Mutating an antibody against a PIN domain nuclease

Our target is a PIN domain nuclease from an Acidobacteriota bacterium, possibly one domain of the full protein: MFRLISRRIKLSLDTNVLVYVYDLSAGVKCSRAQELTSELWDLRKGVVSTQVLQELYIALRRRLKIPVSIADASGIVRDYFEWEVVINSRDSIIRAAELEARYKISFWDGLILQAAERAGADLMYSEDLSHGQIYGNVKVLNPFTDS

Our starting binder is an antibody Fv: VH: QVQLPESGPRLVKPSETLSLTCSVSGESITKFLVEWTWIRQHPGKGLEWIGNINNLRVPYYSPSLKTRLTISIDTSKNQFYLRLNSATAADTAVYYCARKGHLEKRPRLIHLVMDVWGQGTTVTVSS VL: DIVMTQSPLSLPVTPGEPASISCRSSQSLLLSKSNILLDWYLQKPGQSPQLLIYLASNRASGVPDRFSGSGSGTYFTLKISRVEAEDVGVYYCMQSRHLPRTFGQGTKVEIK

This is the structural model for those sequences.
Amino acid sequence: MFRLISRRIKLSLDTNVLVYVYDLSAGVKCSRAQELTSELWDLRKGVVSTQVLQELYIALRRRLKIPVSIADASGIVRDYFEWEVVINSRDSIIRAAELEARYKISFWDGLILQAAERAGADLMYSEDLSHGQIYGNVKVLNPFTDS
Amino acid sequence: QVQLPESGPRLVKPSETLSLTCSVSGESITKFLVEWTWIRQHPGKGLEWIGNINNLRVPYYSPSLKTRLTISIDTSKNQFYLRLNSATAADTAVYYCARKGHLEKRPRLIHLVMDVWGQGTTVTVSS
Amino acid sequence: DIVMTQSPLSLPVTPGEPASISCRSSQSLLLSKSNILLDWYLQKPGQSPQLLIYLASNRASGVPDRFSGSGSGTYFTLKISRVEAEDVGVYYCMQSRHLPRTFGQGTKVEIK
């Protein structure tokens, strides 16, 4: 249930949520991810980082049962350039390390979280991080808890 | 140009298995974001979705037919199949295969539609 | 299962006149506020069905602009601004929001 996505709230997505959009074998998680991303496209409030787009590309190329072609995977990634794309910088590395230390999460998860912080996103949807927990300035919700 | 000819026996005896083949030409059956679909139409009636199998080989079946139904793919032959066990007269229909695919050039919205249909094949289940 | 109810089931028309077909769903077909998972198909006499309208309002390739679709979460309309003889056949709405996928009963359009 996500009917409360505010027109004023930016929302970041973890990589696996985006991968579910294209994974037709994932059942209700695919449908749910398509619902979320469709809303974000409509509202123009989606945030991703270059890291998330790189991870999406690799997941499409290598993780699905039938690999997506380079042309199709590149086209998918290119479409997300219409979202707010956060480019990780030298300060991103340090902030990610701080989040790793403080919350006992991976450096890579910290890097996704700091990108959401830098974009001013209030929420991040993630399957793997703790539902309802605030990491720095970002509240994380699992969009699949009702499925 | 994608084409989807259906083939298989036109007459099936009750209790036997109804088996149909859809041959896909003009594109690979493993094409990204495609659901290979079976639809049927009983005499004088409307369209009924039977089920599909997606490009990742995951089938989905109509609940009313699920216990008797198998949809499968053979990628080497570029074909997908319908098997309906324990046929009865109620299975008499025109059977269509269809490609349910993505029309948008960019995958902003994933919506699959039946944009290519086979010509249909009539199957009669009778003694 | 989502029930799709079409009205009318039979629609005799005079060439050159407008025509309108409605489709109602038992549950909302919204994916999001601007994305409605309802499609229209036309089955001309002796032919396979063909895609006419997708996402409630978008014409498929090659479909004349006299066809238009509109709707809300549960009520949808297909309009033909000026009916031509080639438009005869059975029109079906279909929902893709929920499994199983379901069609309306069909609306048979005939020349008077």

The site combines a helical surface, including the target's Glu35, Ser38, Asp42, Asp72 and Asp79, with loops around its Leu24 and Ile66. Numbering runs sequentially along each chain, without an antibody numbering scheme. All structures and changes in binding here are predicted, not measured. We compare each variant with the working design, the best so far.

We begin with heavy-chain p.Tyr60Trp in CDR-H2, where tyrosine grazes the target's Leu24, Ser25 and Gly27. The prediction is reduced affinity. The model cannot place this variant reliably, so we can only suspect that the larger ring fits poorly beside that loop.

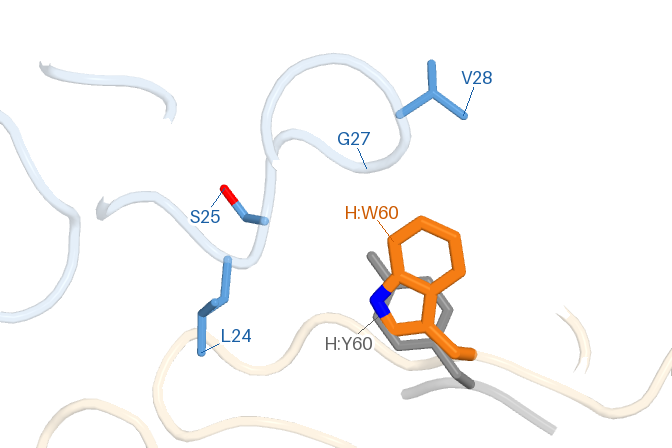
Heavy-chain p.Tyr60Trp beside the target's Leu24, Ser25 and Gly27, with the old side chain gray, the new one orange and target residues blue. These views use one predicted model apiece and draw its polar contacts as dashes; some don't hold up in repeat predictions, and the text doesn't count them.

Light-chain p.Arg97His, in CDR-L3, replaces an arginine that forms a salt bridge with the target's Glu35. For binding, this is computed to be strongly unfavorable. No dependable pose emerges, but histidine is shorter and mostly uncharged, so it probably cannot keep the bridge.

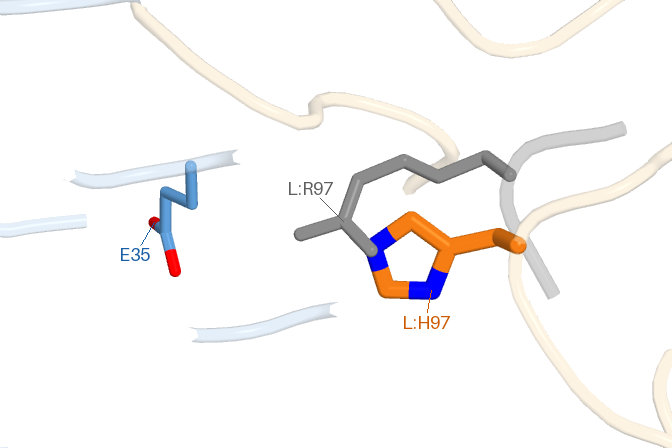
Light-chain p.Arg97His near the target's Glu35.

In CDR-H3, heavy-chain p.Leu109Phe enlarges a residue that just brushes the target's Ser38. The variant is predicted to bind about as tightly as the working design. The ring packs against Ser38, but heavy-chain Ile110 loses the target's Gln34, and the changes may cancel. We keep leucine.

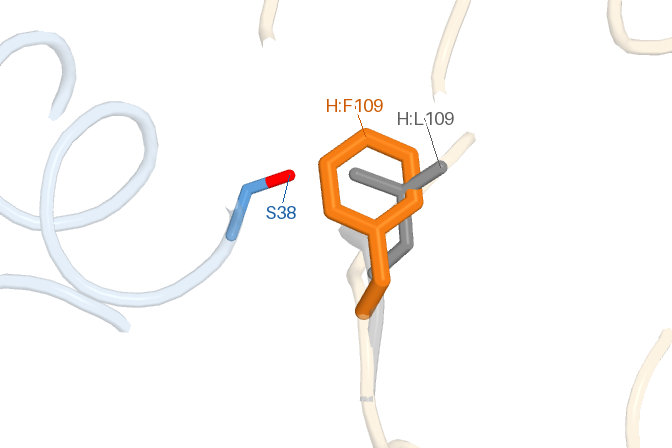
Heavy-chain p.Leu109Phe near the target's Ser38.

Light-chain p.Leu31Ala shortens a CDR-L1 side chain that rests on the target's Glu35 and Ser38. The computed verdict is a loss. The pose is uncertain, though a methyl group would plausibly cover less of the helix than leucine does.

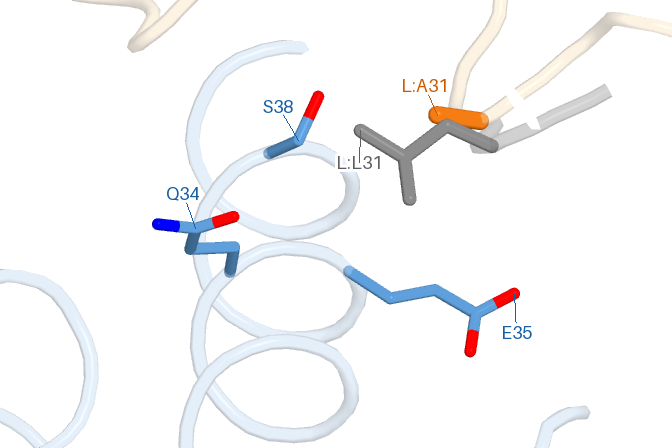
Light-chain p.Leu31Ala with the target's Gln34, Glu35 and Ser38.

Heavy-chain p.Leu112Glu alters a CDR-H3 residue in light contact with the target's Leu24. As a binder, it is expected to rank far below the working design. We have no trustworthy structure, but a charge may be costly in these greasy surroundings, or may disturb the antibody loop itself.

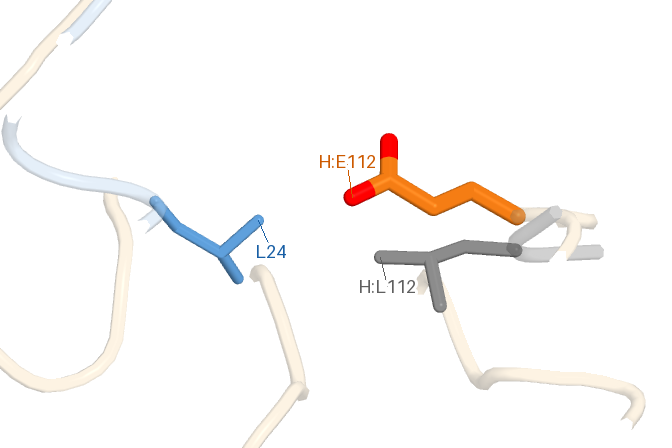
Heavy-chain p.Leu112Glu near the target's Leu24.

Back in CDR-H2, heavy-chain p.Val58Thr changes a valine that packs against the target's Ser25. We get a large predicted rise in affinity, and this becomes the working design. Threonine keeps the packing and adds a hydrogen bond to Ser25, as does heavy-chain Asn54. The likely benefit is a polar partner for the serine with almost no change in shape.

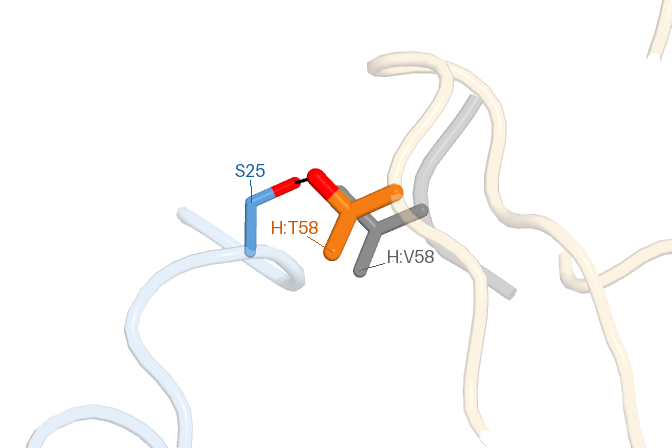
Heavy-chain p.Val58Thr beside the target's Ser25.

Light-chain p.Leu31Gly removes a side chain that now lies across the target's Gln34, Glu35 and Ser38. The modelled effect is highly unfavorable. Glycine scarcely reaches Glu35, and light-chain Ser32 and Asn35 lose hydrogen bonds to the target's Asp42 and Ser38, respectively. Leucine seems both to cover the helix and to steady its neighbors.

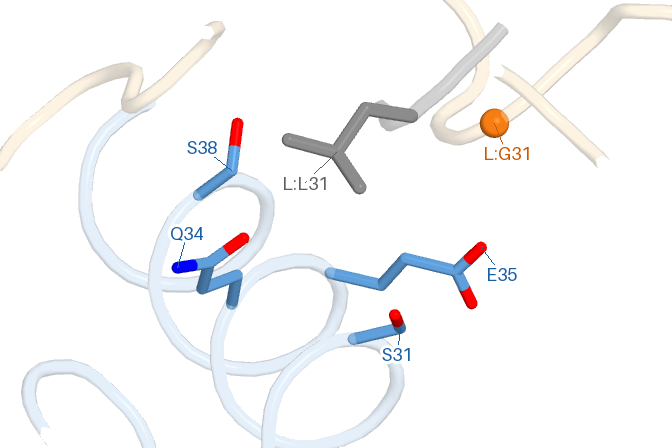
Light-chain p.Leu31Gly with the target's Gln34, Glu35 and Ser38.

Light-chain p.Arg97Asn revisits the arginine paired with the target's Glu35. We get a much looser predicted binder than the working design. Its placement is unreliable, but asparagine, like histidine, lacks the reach and dependable positive charge that this pairing appears to need.

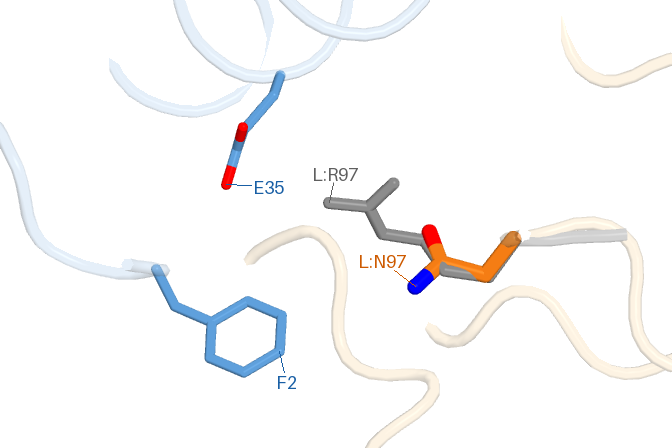
Light-chain p.Arg97Asn, laid onto the earlier design's pose, with the target's Phe2 and Glu35.

Heavy-chain p.Leu56Gln changes a CDR-H2 leucine that touches the target's Asp23, Ser25, Lys65 and Ile66. The computed verdict is a gain, and we carry it forward alongside heavy-chain Thr58. Glutamine packs against the target's Leu64 and Ile66 and hydrogen-bonds to the backbone of Lys65 and Ile66. Its amide probably satisfies exposed backbone groups that leucine can only cover.

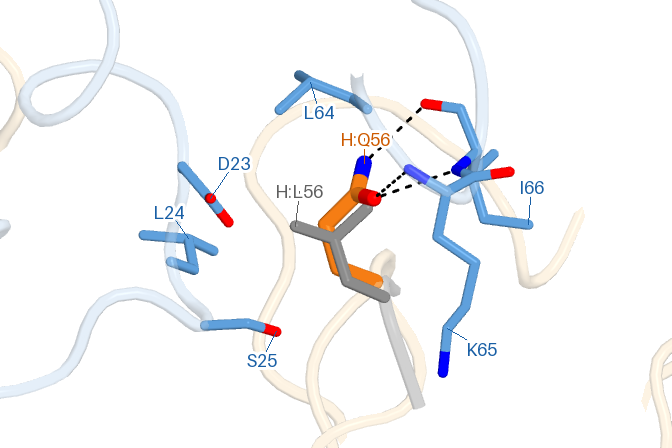
Heavy-chain p.Leu56Gln among the target's Asp23, Ser25, Leu64, Lys65 and Ile66.

Light-chain p.Lys33Arg swaps a CDR-L1 lysine that barely meets the target's Asp42. It likely ranks alongside the working design in predicted binding, so lysine stays. Arginine makes a salt bridge and a backbone hydrogen bond with the target's Glu39 and packs against Leu43. These contacts do not explain the unchanged result.

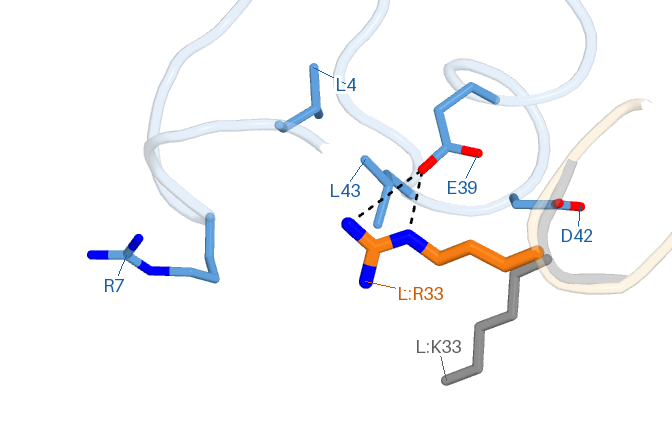
Light-chain p.Lys33Arg near the target's Glu39, Asp42 and Leu43.

Heavy-chain p.Tyr60Pro replaces a tyrosine that, in the current model, hydrogen-bonds to the backbone of the target's Leu24 and Gly27. Predicted affinity falls sharply. Proline holds no steady contact, and heavy-chain Asn54 loses Leu24 as neighboring contacts rearrange. Taken with tryptophan, this suggests that the position needs tyrosine's particular shape and hydroxyl.

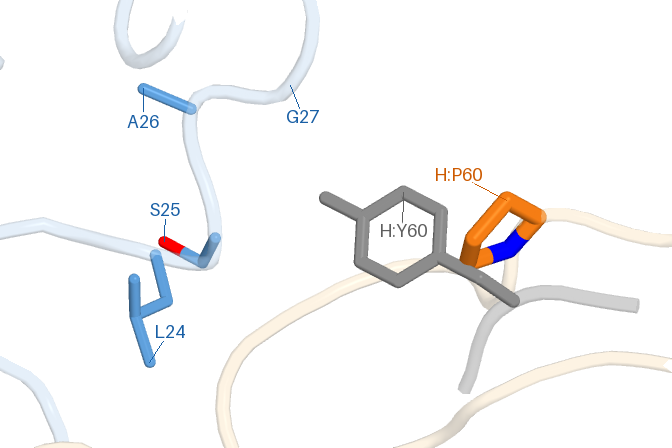
Heavy-chain p.Tyr60Pro beside the target's loop from Leu24 to Gly27.

In CDR-H1, heavy-chain p.Leu33Tyr enlarges a residue resting on the target's Leu24. The model sees essentially no effect on binding, and we retain leucine. Tyrosine keeps that contact, packs against the target's Tyr22, and hydrogen-bonds to Gln34 and the Val21 backbone. Heavy-chain Ile110 meanwhile loses Gln34, which may offset the additions.

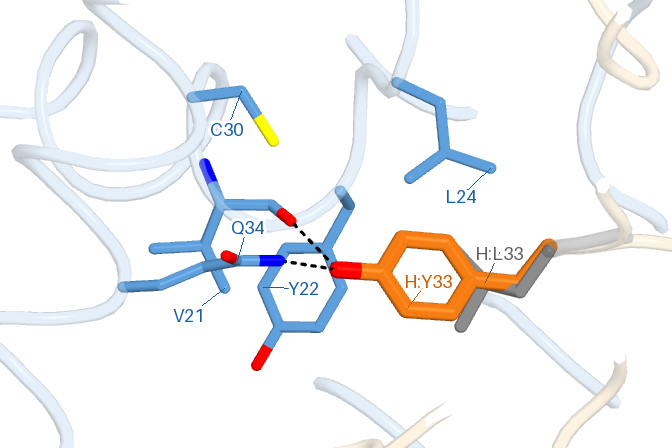
Heavy-chain p.Leu33Tyr with the target's Val21, Tyr22, Leu24 and Gln34.

Light-chain p.Ser32Glu changes a serine that hydrogen-bonds to the target's Ser38 and Asp42 and packs against Ser38 and Glu39. The resulting binder is predicted to be far weaker than the working design. Glutamate holds on to Ser38, but trades the bond to Asp42 for a close approach of like charges. Repulsion and extra bulk probably both contribute.

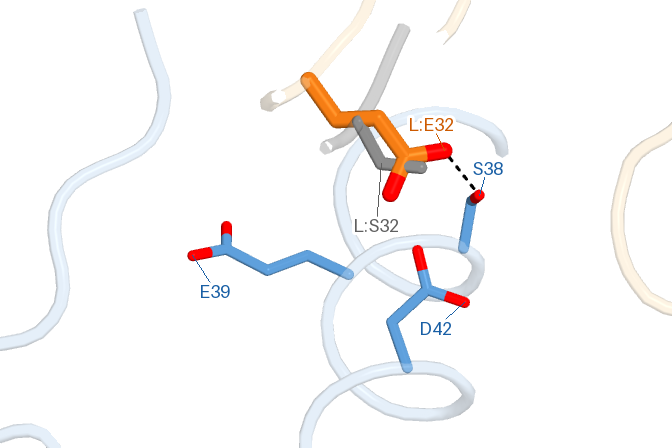
Light-chain p.Ser32Glu with the target's Ser38, Glu39 and Asp42.

Heavy-chain p.Phe32Tyr adds a hydroxyl to a CDR-H1 ring set against the target's Tyr22, Val68, Asp72 and Ile76. The computed verdict is neutral, so phenylalanine remains. Tyrosine touches the same residues and its hydroxyl finds no target partner. Although contacts shift elsewhere, the shared ring seems to do the work here.

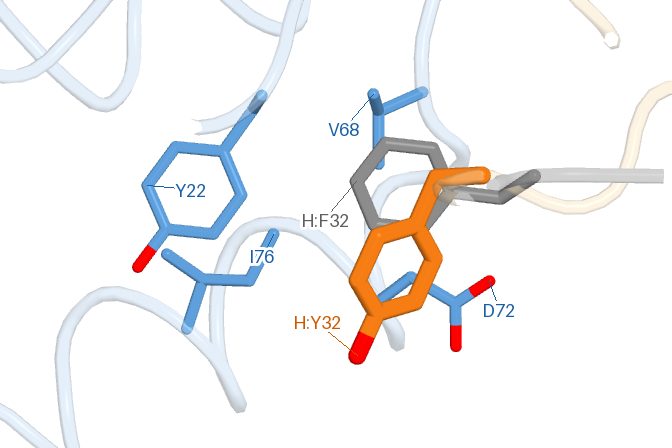
Heavy-chain p.Phe32Tyr among the target's Tyr22, Val68, Asp72 and Ile76.

Light-chain p.Leu31Asn puts a polar residue where leucine spans the target's Gln34, Glu35 and Ser38. Its expected binding ranks below that of the working design. Asparagine packs only against Glu35, and light-chain Ser32 loses its hold on Ser38. Together with alanine and glycine, this points to a need for nonpolar bulk.

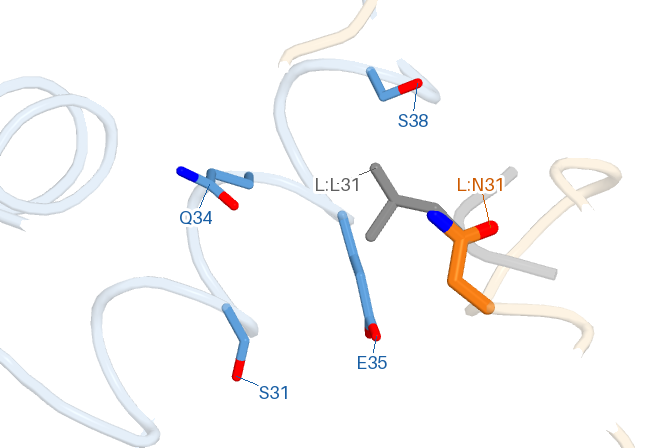
Light-chain p.Leu31Asn with the target's Gln34, Glu35 and Ser38.

Heavy-chain p.Pro107Tyr replaces a CDR-H3 proline that only skims the target's Asp79. The mutation is predicted to enhance affinity, and it joins the working design. Tyrosine lies against the target's Asp72, Gly75 and Ile76 and hydrogen-bonds to Asp72, while its backbone bonds to Asp79. Glycine probably leaves room on the helix for the ring, and replacing proline frees a backbone NH.

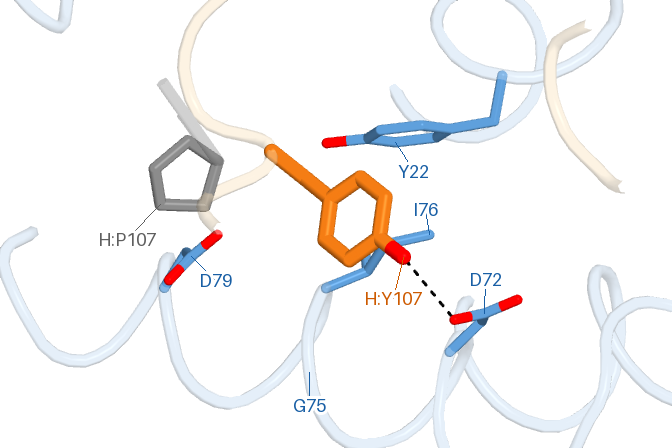
Heavy-chain p.Pro107Tyr with the target's Asp72, Gly75, Ile76 and Asp79.

Light-chain p.Ser32Lys puts a positive charge in place of the serine bonded to the target's Ser38 and Asp42. The predicted effect on binding is unfavorable. Lysine loses those bonds, packs against the target's Glu35 and comes close to its like-charged Arg32. Since both charges fare worse, a small hydrogen-bonding residue seems the better fit.

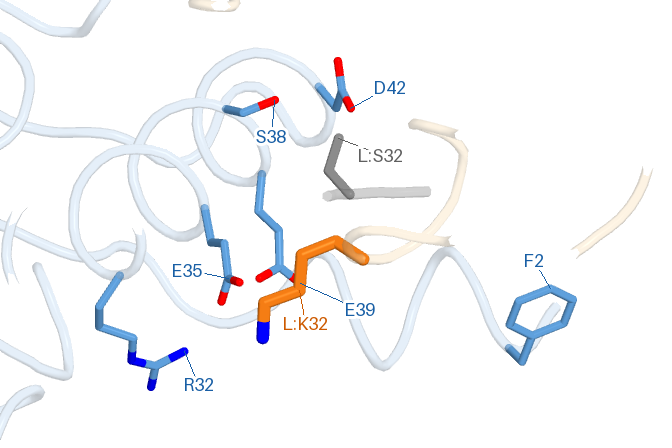
Light-chain p.Ser32Lys with the target's Arg32, Glu35, Ser38 and Asp42.

The best design overall carries heavy-chain p.Leu56Gln + p.Val58Thr + p.Pro107Tyr. Its modelled interface is confident, and it is predicted to bind far better than the start: VH: QVQLPESGPRLVKPSETLSLTCSVSGESITKFLVEWTWIRQHPGKGLEWIGNINNQRTPYYSPSLKTRLTISIDTSKNQFYLRLNSATAADTAVYYCARKGHLEKRYRLIHLVMDVWGQGTTVTVSS VL: DIVMTQSPLSLPVTPGEPASISCRSSQSLLLSKSNILLDWYLQKPGQSPQLLIYLASNRASGVPDRFSGSGSGTYFTLKISRVEAEDVGVYYCMQSRHLPRTFGQGTKVEIK

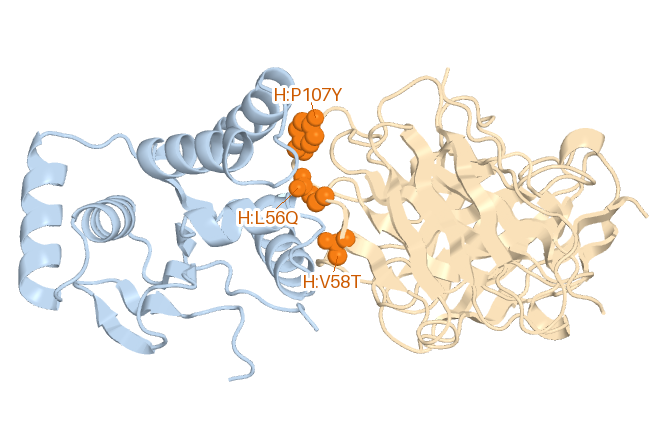
The final complex, with the target pale blue, the binder pale orange and the side chains that differ from the start as orange spheres.

So what does this target want? Along its loops, the predictions favor well-placed polar groups: heavy-chain Thr58 for the target's Ser25, heavy-chain Gln56 for the backbone of Lys65 and Ile66, and heavy-chain Tyr60 for the backbone of Leu24 and Gly27. Around the target's Ile76 they favor aromatic rings, with tyrosine at heavy-chain 107 and either phenylalanine or tyrosine at heavy-chain 32. Nearby, heavy-chain Arg106 and Arg108 form salt bridges with the target's Glu82, though neither is varied here.

On the helix bearing the target's Glu35, Ser38 and Asp42, the predictions favor nonpolar bulk at light-chain Leu31, a small hydroxyl at light-chain Ser32 and a long positive side chain at light-chain Arg97. They argue against shrinking that leucine or making it polar, charging that serine, giving up that arginine, putting tryptophan or proline at heavy-chain 60, or placing an acid at heavy-chain 112. And as the larger residues at heavy-chain 33 and 109 and light-chain 33 show, extra contacts alone need not improve predicted binding.